# Designing a minibinder against YuzD

The target is the putative disulfide oxidoreductase YuzD from Bacillus subtilis.

Target sequence: MMKPVMLSVYGAENVCASCVNMPTAKDTYEWLEAALKRKYPNQPFEMQYIDIHEPPDNEHAKELAEKIRNDEYFYPLVLVEDKIVGEGNPKLKDVYEEMEKHGYTENR

Starting binder sequence: SDPELRALIREALDDYARYAAQIYAMVGRKIAEGEREGALEAAEAAAERFLRRLREDLEGHPEHREAILSLIARQFRMELEEIRRMLAQ

The predicted pose of the binder on its target:
């Protein structure tokens, strides 16, 4: 009935001294995946992690990765389908709100 | 009412602080790389993106939205002036 939505987390390895103790974009991917699996246990979704220095071979991902590299957005950058729902410090409530627009419900 | 407003303000200030840190890191990198031109514009654009997202996040709290946005906008104005001073060195 419902096609699984795709969530994308854009990021890179952060190698600055002031960033040593900050969550990585990969950490964001992992906690978001766990939270969504708990919130929507019977409603499948897809997730991908996109390295901004090695984006997949599609125009949208390449363009957005370039914008992040050019400081037009901060990472982690989180999308539900093509909509940005988090920049720098994504929040679960914003992700949940967008998922619900795609028909996801906390229904067991 | 007052507890809800305080919680919204605390959350907004926490989000602001983390986002502002990323703005400062970006400006510092541009200075270190000799790319001072456009750094203030990039910082202003980032602040505008934050305020636009914050307005959207507060759509469910119309009674508090403008006060919170004004508070955060004042924080950004102060930080952007500091960035202007950094770039003038």
């Amino acid at each position: 009935m419902m096609k699984p939505v795709m969530l994308s987390v854009y990021g890179a390895e952060n190698v600055c001294a002031s960033c040593v103790n900050m969550p990585t974009a990969k950490d964001t991917y992992e906690w978001l995946e766990a939270a969504l699996k708990r919130k929507y246990p019977n409603q499948p979704f897809e997730m991908q992690y996109i390295d901004i220095h090695e984006p997949p071979d599609n125009e949208h991902a390449k363009e957005l990765a370039e914008k992040i590299r050019n400081d037009e957005y901060f990472y982690p950058l989180v999308l539900v389908e093509d909509k940005i729902v988090g920049e720098g410090n994504p929040k679960l409530k914003d992700v949940y709100e967008e998922m619900e627009k795609h028909g996801y419900t906390e229904n067991r | 009412s007052d507890p809800e407003l305080r919680a919204l303000i605390r959350e907004a200030l926490d989000d602001y602080a983390r986002y502002a840190a990323q703005i400062y890191a970006m400006v510092g990198r541009k200075i270190a790389e000799g790319e001072r031109e456009g750094a203030l514009e990039a910082a202003e654009a980032a602040a505008e993106r934050f305020l636009r997202r914050l307005r959207e996040d507060l759509e469910g709290h119309p009674e508090h939205r403008e006060a919170i946005l004004s508070l955060i906008a004042r924080q950004f104005r102060m930080e952007l002036e500091e960035i202007r001073r950094m770039l003038a060195q």

All structures and binding effects here are model predictions, so experiments might show something different.

1. Q: What does Arg53→Tyr, in helix 2, do for the starting binder?

A: Predicted affinity is about the same. The arginine only grazes target Ile84, Val85 and Asp94, while the tyrosine rests against target Glu87 and hydrogen-bonds to it. Binder Tyr19 and Arg49 lose some packing, which may offset that gain. The starting sequence remains the working design.

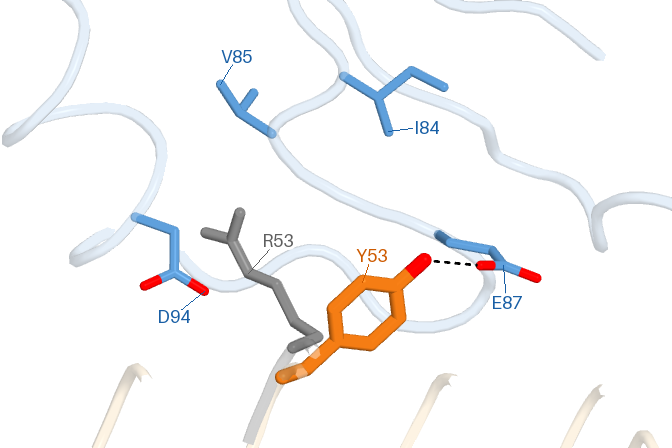
Arg53→Tyr, with the old side chain gray, the new one orange, and target Ile84, Val85, Glu87 and Asp94 blue. These views use one predicted model apiece and draw its polar contacts as dashes; the description keeps to bonds found in a majority of the models.

2. Q: How does a candidate combining Arg18→Gln, Gly28→Asn and Ala42→Lys fare?

A: Its predicted affinity is higher, and it becomes the working design. Where alanine had no lasting contact, Lys42 lies against target Asp71 and hydrogen-bonds to the backbone of target Asn70. Gln18 meets target Asn89 more lightly than arginine did, and position 28 stays off the interface. A lysine beside an acidic loop is a plausible contributor, but this candidate cannot separate the three mutations.

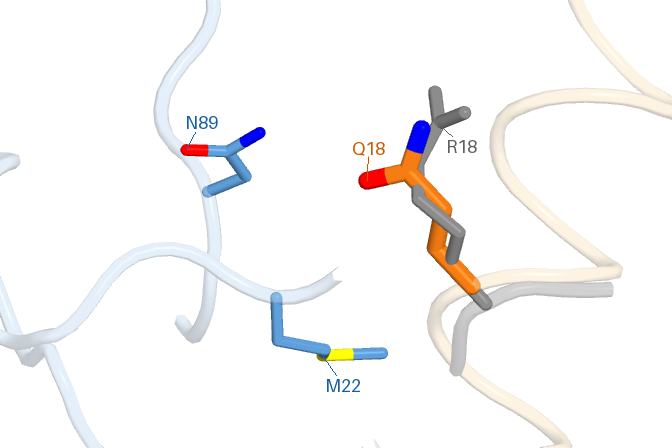
Arg18→Gln beside target Met22 and Asn89.

3. Q: What follows from Arg29→Tyr, in helix 1?

A: Predicted affinity is lower, so arginine stays. Its salt bridge to target Asp71 gives way to a ring contact with target Ala17. Binder Met26 also loses its packing with target Phe74, as does binder Lys30 with Asp71, so the cost may lie in disturbing these neighbors.

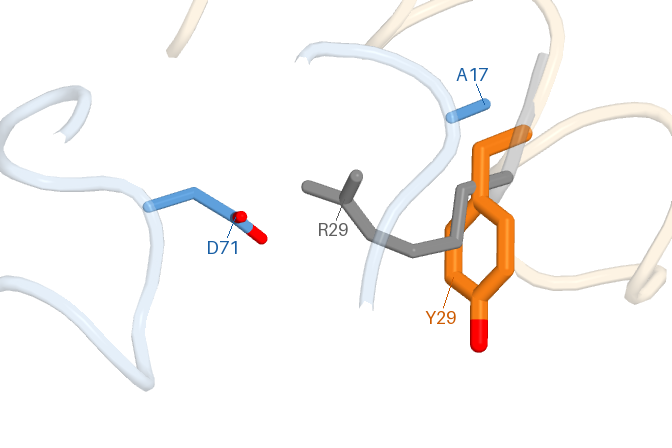
Arg29→Tyr with target Ala17 and Asp71.

4. Q: How does the polar substitution Met26→Gln affect helix 1's fit?

A: It gives lower predicted affinity and is dropped. Both side chains touch target Asp71 and Phe74, and glutamine adds a hydrogen bond to Asp71. Greasy methionine probably suits the phenyl ring better than an amide does, although binder Arg53 and Asp57 also lose salt bridges.

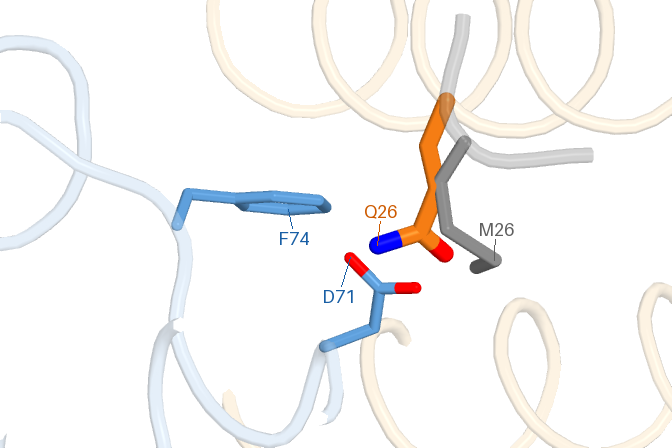
Met26→Gln next to target Asp71 and Phe74.

5. Q: Does lengthening an acid in helix 2, with Asp57→Glu, make a difference?

A: Predicted affinity hardly moves, and the working design keeps aspartate. Either acid forms a salt bridge with target Lys91 while sitting near the negative charge of target Asp94. The extra methylene appears to leave attraction and repulsion in much the same balance.

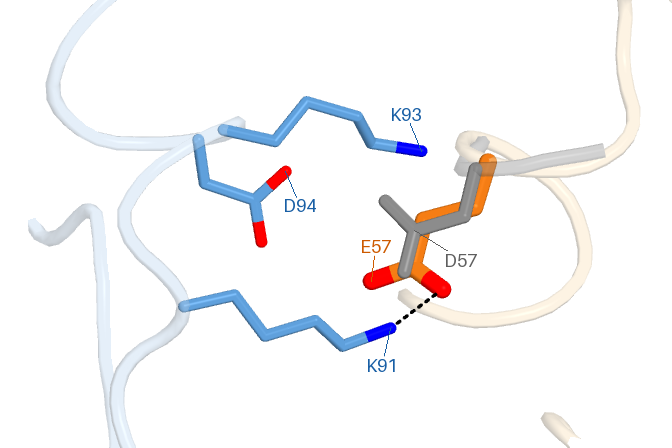
Asp57→Glu among target Lys91, Lys93 and Asp94.

6. Q: What happens when Glu11→Pro places a proline in helix 1?

A: Predicted affinity is essentially unchanged. The salt bridge to target Lys91 dwindles to a faint touch, and binder Asp57 loses its bridge to the same lysine. Proline also tends to strain helices, so the contacts do not readily explain this tolerance. The mutation is not kept.

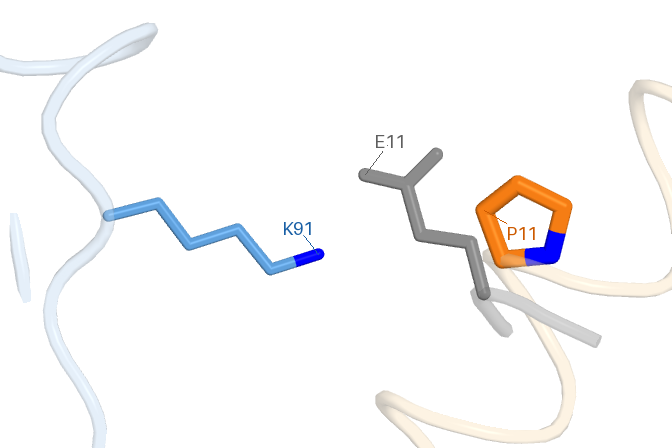
Glu11→Pro near target Lys91.

7. Q: What comes of pairing Gln22→Asp in helix 1 with Arg53→Ile in helix 2?

A: Predicted affinity is far lower, and neither is adopted. In the working design, Gln22 leans on target Phe74 and hydrogen-bonds to the backbone of target Tyr75, while Arg53 pairs with target Asp94. The candidate cannot be placed reliably on the target, so its contacts, and each mutation's share of the loss, are unknown.

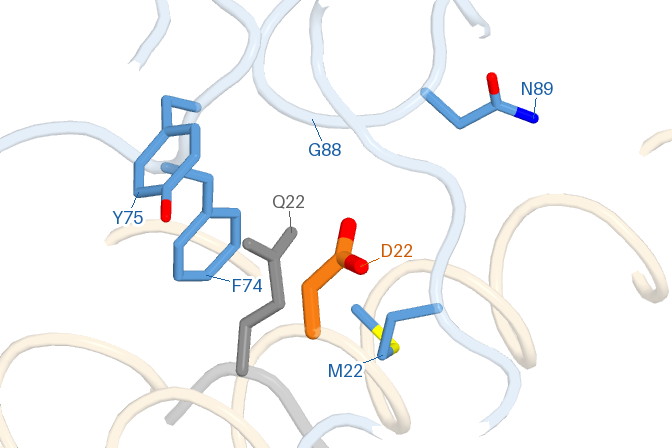
Gln22→Asp with target Met22, Phe74, Tyr75, Gly88 and Asn89.

8. Q: And Ile9→Leu in helix 1, together with Glu79→Arg in helix 3?

A: This pair has higher predicted affinity and joins the working design. Neither position holds a contact with the target before or after. Binder Asp15 newly settles against target Lys91, which could reflect a small adjustment of the helices, but the contacts offer little explanation.

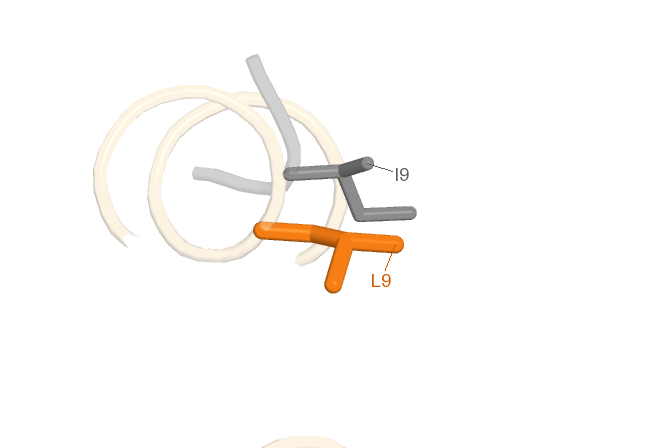
Ile9→Leu, with no target residue near enough to draw.

9. Q: What is the effect of Asp57→His?

A: Predicted affinity is higher, and His57 is carried forward. The aspartate held a negative charge close to target Asp94. Histidine hydrogen-bonds to that residue instead, nestles against target Lys91 and Lys93, and makes a backbone hydrogen bond with Lys93. Since glutamate changed little here, replacing repulsion with a compatible polar ring is a likely reason.

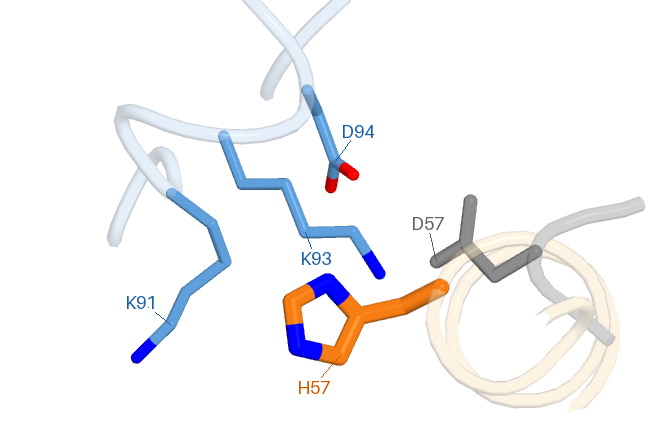
Asp57→His among target Lys91, Lys93 and Asp94.

10. Q: How does the working design respond to Arg53→Thr?

A: With slightly lower predicted affinity, so it retains arginine. The long side chain skims the target strand from Ile84 to Glu87, whereas threonine makes no persistent contact. Nearby, binder His57 loses its packing with target Lys91 and its backbone bond with target Lys93, which may account for the small cost.

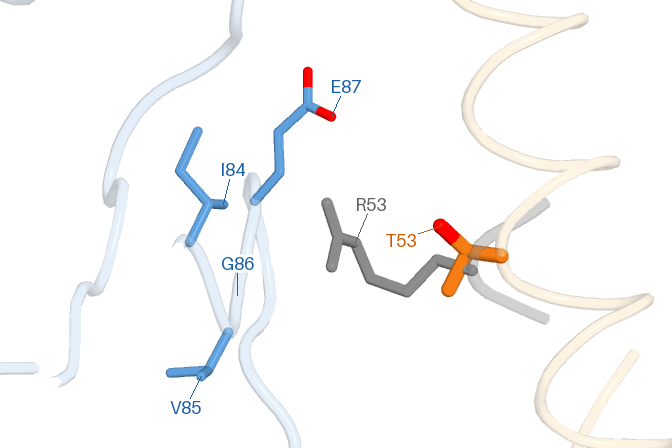
Arg53→Thr alongside target Ile84, Val85, Gly86 and Glu87.

11. Q: What do Gln22→Glu and Met26→Tyr, a helical turn apart, do together?

A: They leave predicted affinity far lower and are discarded. Both new residues still touch target Phe74, and Tyr26 still meets target Asp71. Glutamate, however, lacks glutamine's hydrogen-bond donor, and the bond to the target's Tyr75 backbone disappears, as does binder Lys42's bond to target Asn70. Added charge, added bulk or both could be responsible.

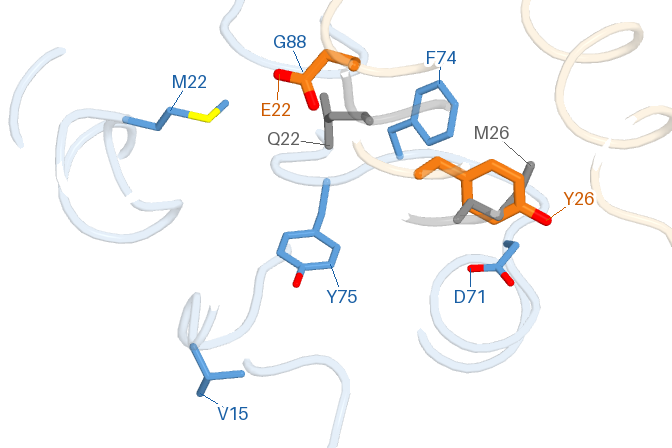
Gln22→Glu and Met26→Tyr with target residues including Asp71, Phe74 and Tyr75.

12. Q: What about Gln22→Phe on its own?

A: Predicted affinity comes out lower, and glutamine stays. The ring contacts target Phe74 and Gly88 but cannot hydrogen-bond to the Tyr75 backbone. Candidates 5 and 6 lose that bond without penalty, so the ring's bulk, or the loss of binder His57's backbone bond with target Lys93, may also matter.

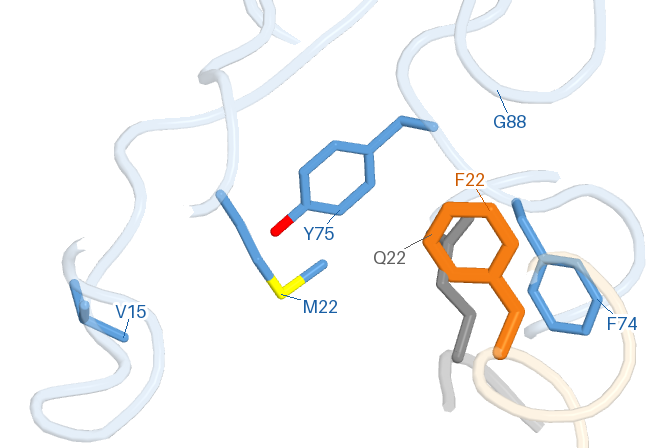
Gln22→Phe with target Val15, Met22, Phe74, Tyr75 and Gly88.

13. Q: What changes when Tyr19→Val removes a ring from helix 1?

A: Predicted affinity stays about level, and the working design is unaltered. Tyrosine lies against target Phe74 and Glu87 and hydrogen-bonds to the latter, while valine just brushes Phe74. Either those contacts add little, or new packing by binder Gln18 and Arg53 compensates.

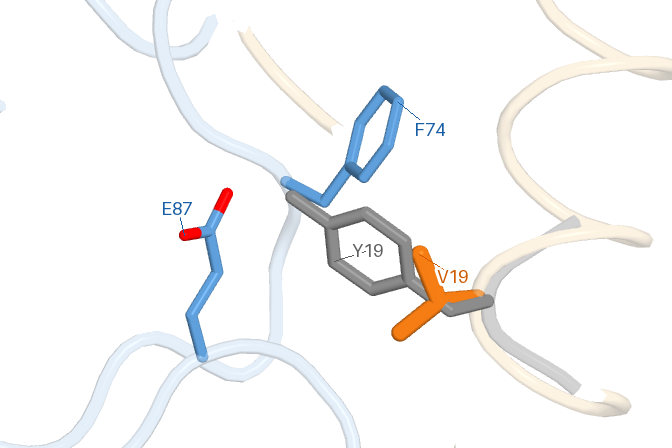
Tyr19→Val beside target Phe74 and Glu87.

14. Q: Does trimming one carbon with Ile23→Val matter?

A: There is no appreciable change in predicted affinity. Both branched, nonpolar side chains sit against target Phe74, so the smaller one seems sufficient to reach the ring. Isoleucine remains in place.

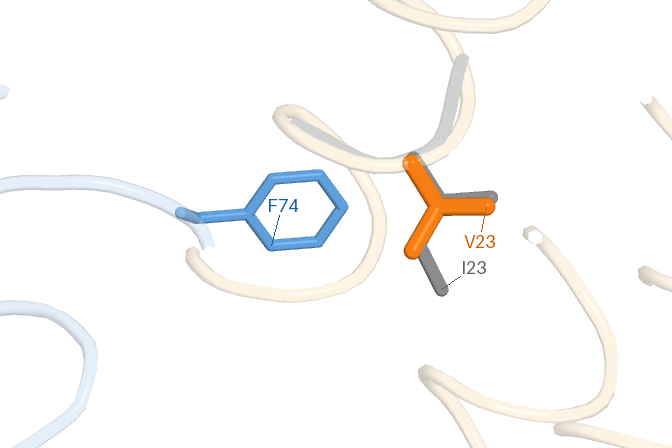
Ile23→Val next to target Phe74.

15. Q: Where does Tyr19→Asn lead?

A: To slightly higher predicted affinity, so Asn19 enters the working design. Like valine, it gives up the contacts with target Glu87 and only grazes Phe74, while binder Gln18 gains packing with target Asn89. The tyrosine again looks dispensable, but the contacts do not show why asparagine has the edge.

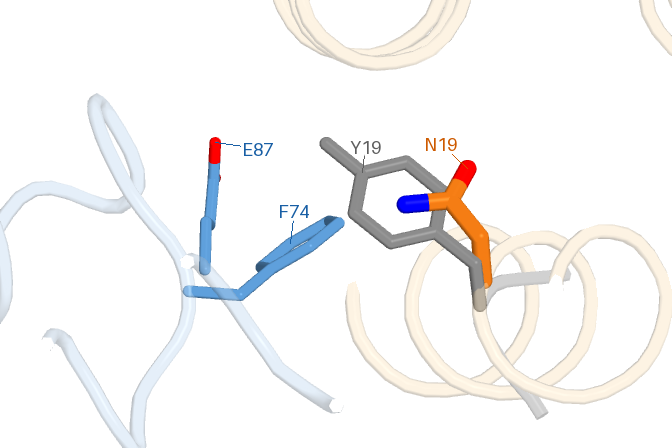
Tyr19→Asn beside target Phe74 and Glu87.

16. Q: How does a candidate with Glu11→Tyr, Arg29→Tyr and Arg53→Ile compare?

A: Its predicted affinity is far lower, and it is set aside. The replaced residues supplied salt bridges to target Lys91 and Asp71 and a hydrogen bond to the target's Ile84 backbone, respectively. The new complex is too uncertain to read contacts from. Tyr29 is unfavorable alone in candidate 3 and may contribute, but the loss cannot be assigned to one mutation.

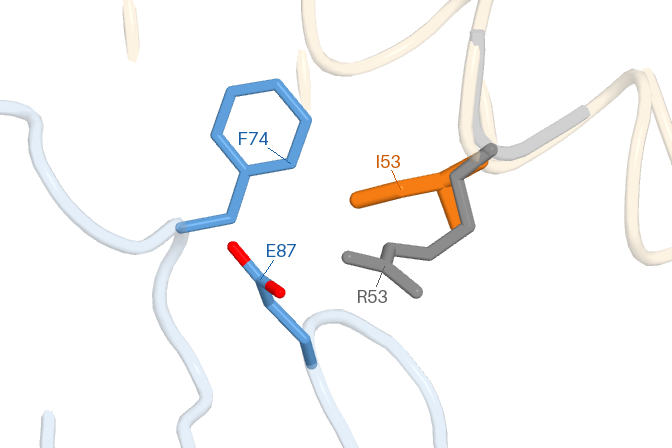
Arg53→Ile with target Phe74 and Glu87, the old binder overlaid on the new pose.

17. Q: What does Arg29→His do?

A: It leaves predicted affinity roughly where it was and is not adopted. Histidine gives up the salt bridge to target Asp71 and finds no stable partner, while binder Ala25 gains contact with target Cys16. This suggests that losing the bridge is not enough to explain tyrosine's cost here.

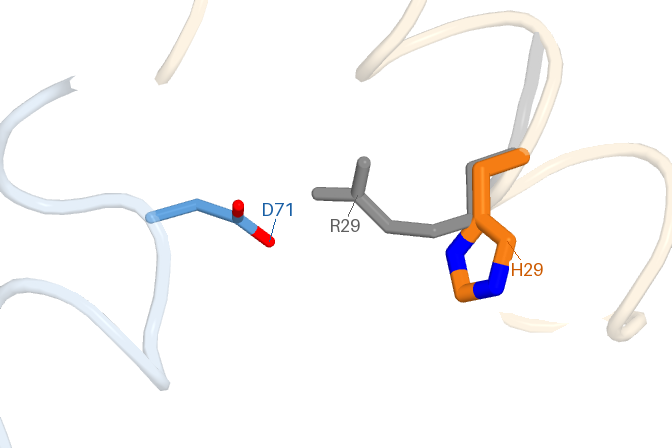
Arg29→His near target Asp71.

18. Q: What results when Gln22→Asp accompanies Ile23→Tyr?

A: Far lower predicted affinity, so both are left behind. The original residues both contact target Phe74, with Gln22 also reaching target Met22 and the Tyr75 backbone. No dependable arrangement emerges for their replacements. Every candidate with an acid at binder position 22 fares badly, though each carries a second mutation.

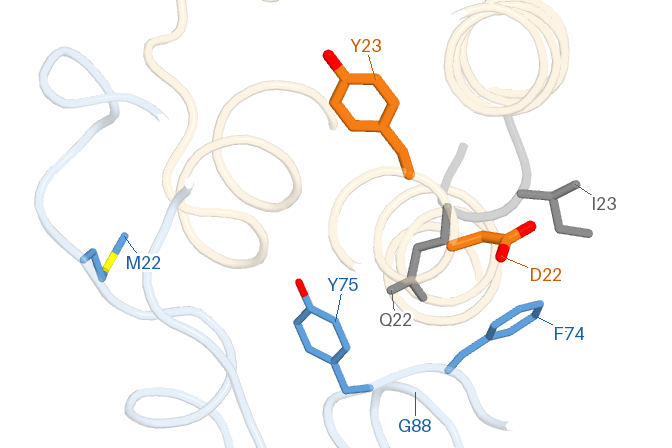
Gln22→Asp and Ile23→Tyr with target Met22, Phe74, Tyr75 and Gly88.

19. Q: How does the charge reversal Lys42→Asp, in helix 2, turn out?

A: Predicted affinity is far lower, and lysine stays. The hydrogen bond to the target's Asn70 backbone vanishes, and contact with Asp71 becomes marginal. A short acid is probably repelled by target Asp71 and Glu72. Farther away, binder Asp15 and Gln18 also lose contacts with target Asn89.

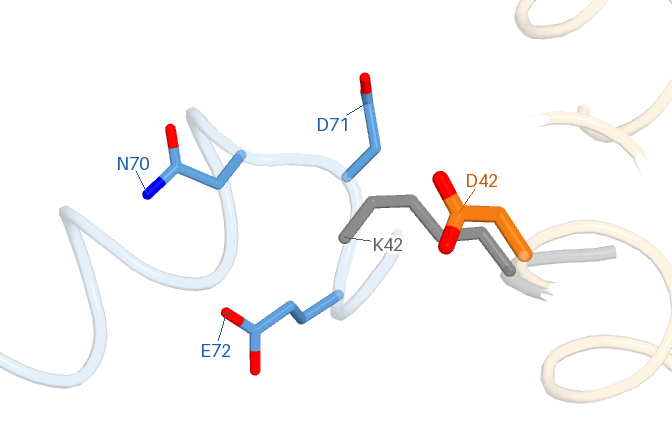
Lys42→Asp with target Asn70, Asp71 and Glu72.

The best design overall is candidate 15, with far higher predicted affinity than the start and a confidently modelled interface. It carries Ile9→Leu, Arg18→Gln, Tyr19→Asn, Gly28→Asn, Ala42→Lys, Asp57→His and Glu79→Arg.

Final binder sequence: SDPELRALLREALDDYAQNAAQIYAMVNRKIAEGEREGALEKAEAAAERFLRRLREHLEGHPEHREAILSLIARQFRMRLEEIRRMLAQ

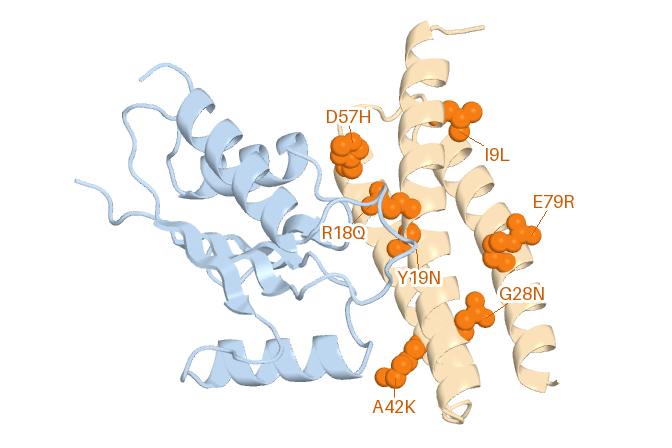
The final complex, with the target pale blue, the binder pale orange and side chains that differ from the start as orange spheres.

What does YuzD want from a binder? Around target Phe74, the predictions favor nonpolar side chains of modest size: Met26, isoleucine or valine at 23, and the untested Ala46. Beside them they favor a neutral Gln22 that reaches the target's backbone, while binder position 19 needs no ring. At the target's acidic stretch around Asp71, they favor positive charge, particularly Lys42, accompanied by Lys30 and the more replaceable Arg29.

Near target Lys91, Lys93 and Asp94, the predictions prefer histidine to an acid at binder position 57. Binder Glu11 and Asp15 pair with Lys91, though the first tolerates change, and binder Arg49 and Arg53 reach the target's Ile84 to Glu87 strand. In the binder, the predictions argue against aspartate at 42, phenylalanine at 22, glutamine at 26 and tyrosine at 29. Acids at 22, tyrosine at 11, 23 or 26 and isoleucine at 53 also deserve caution, although they appear only in combinations.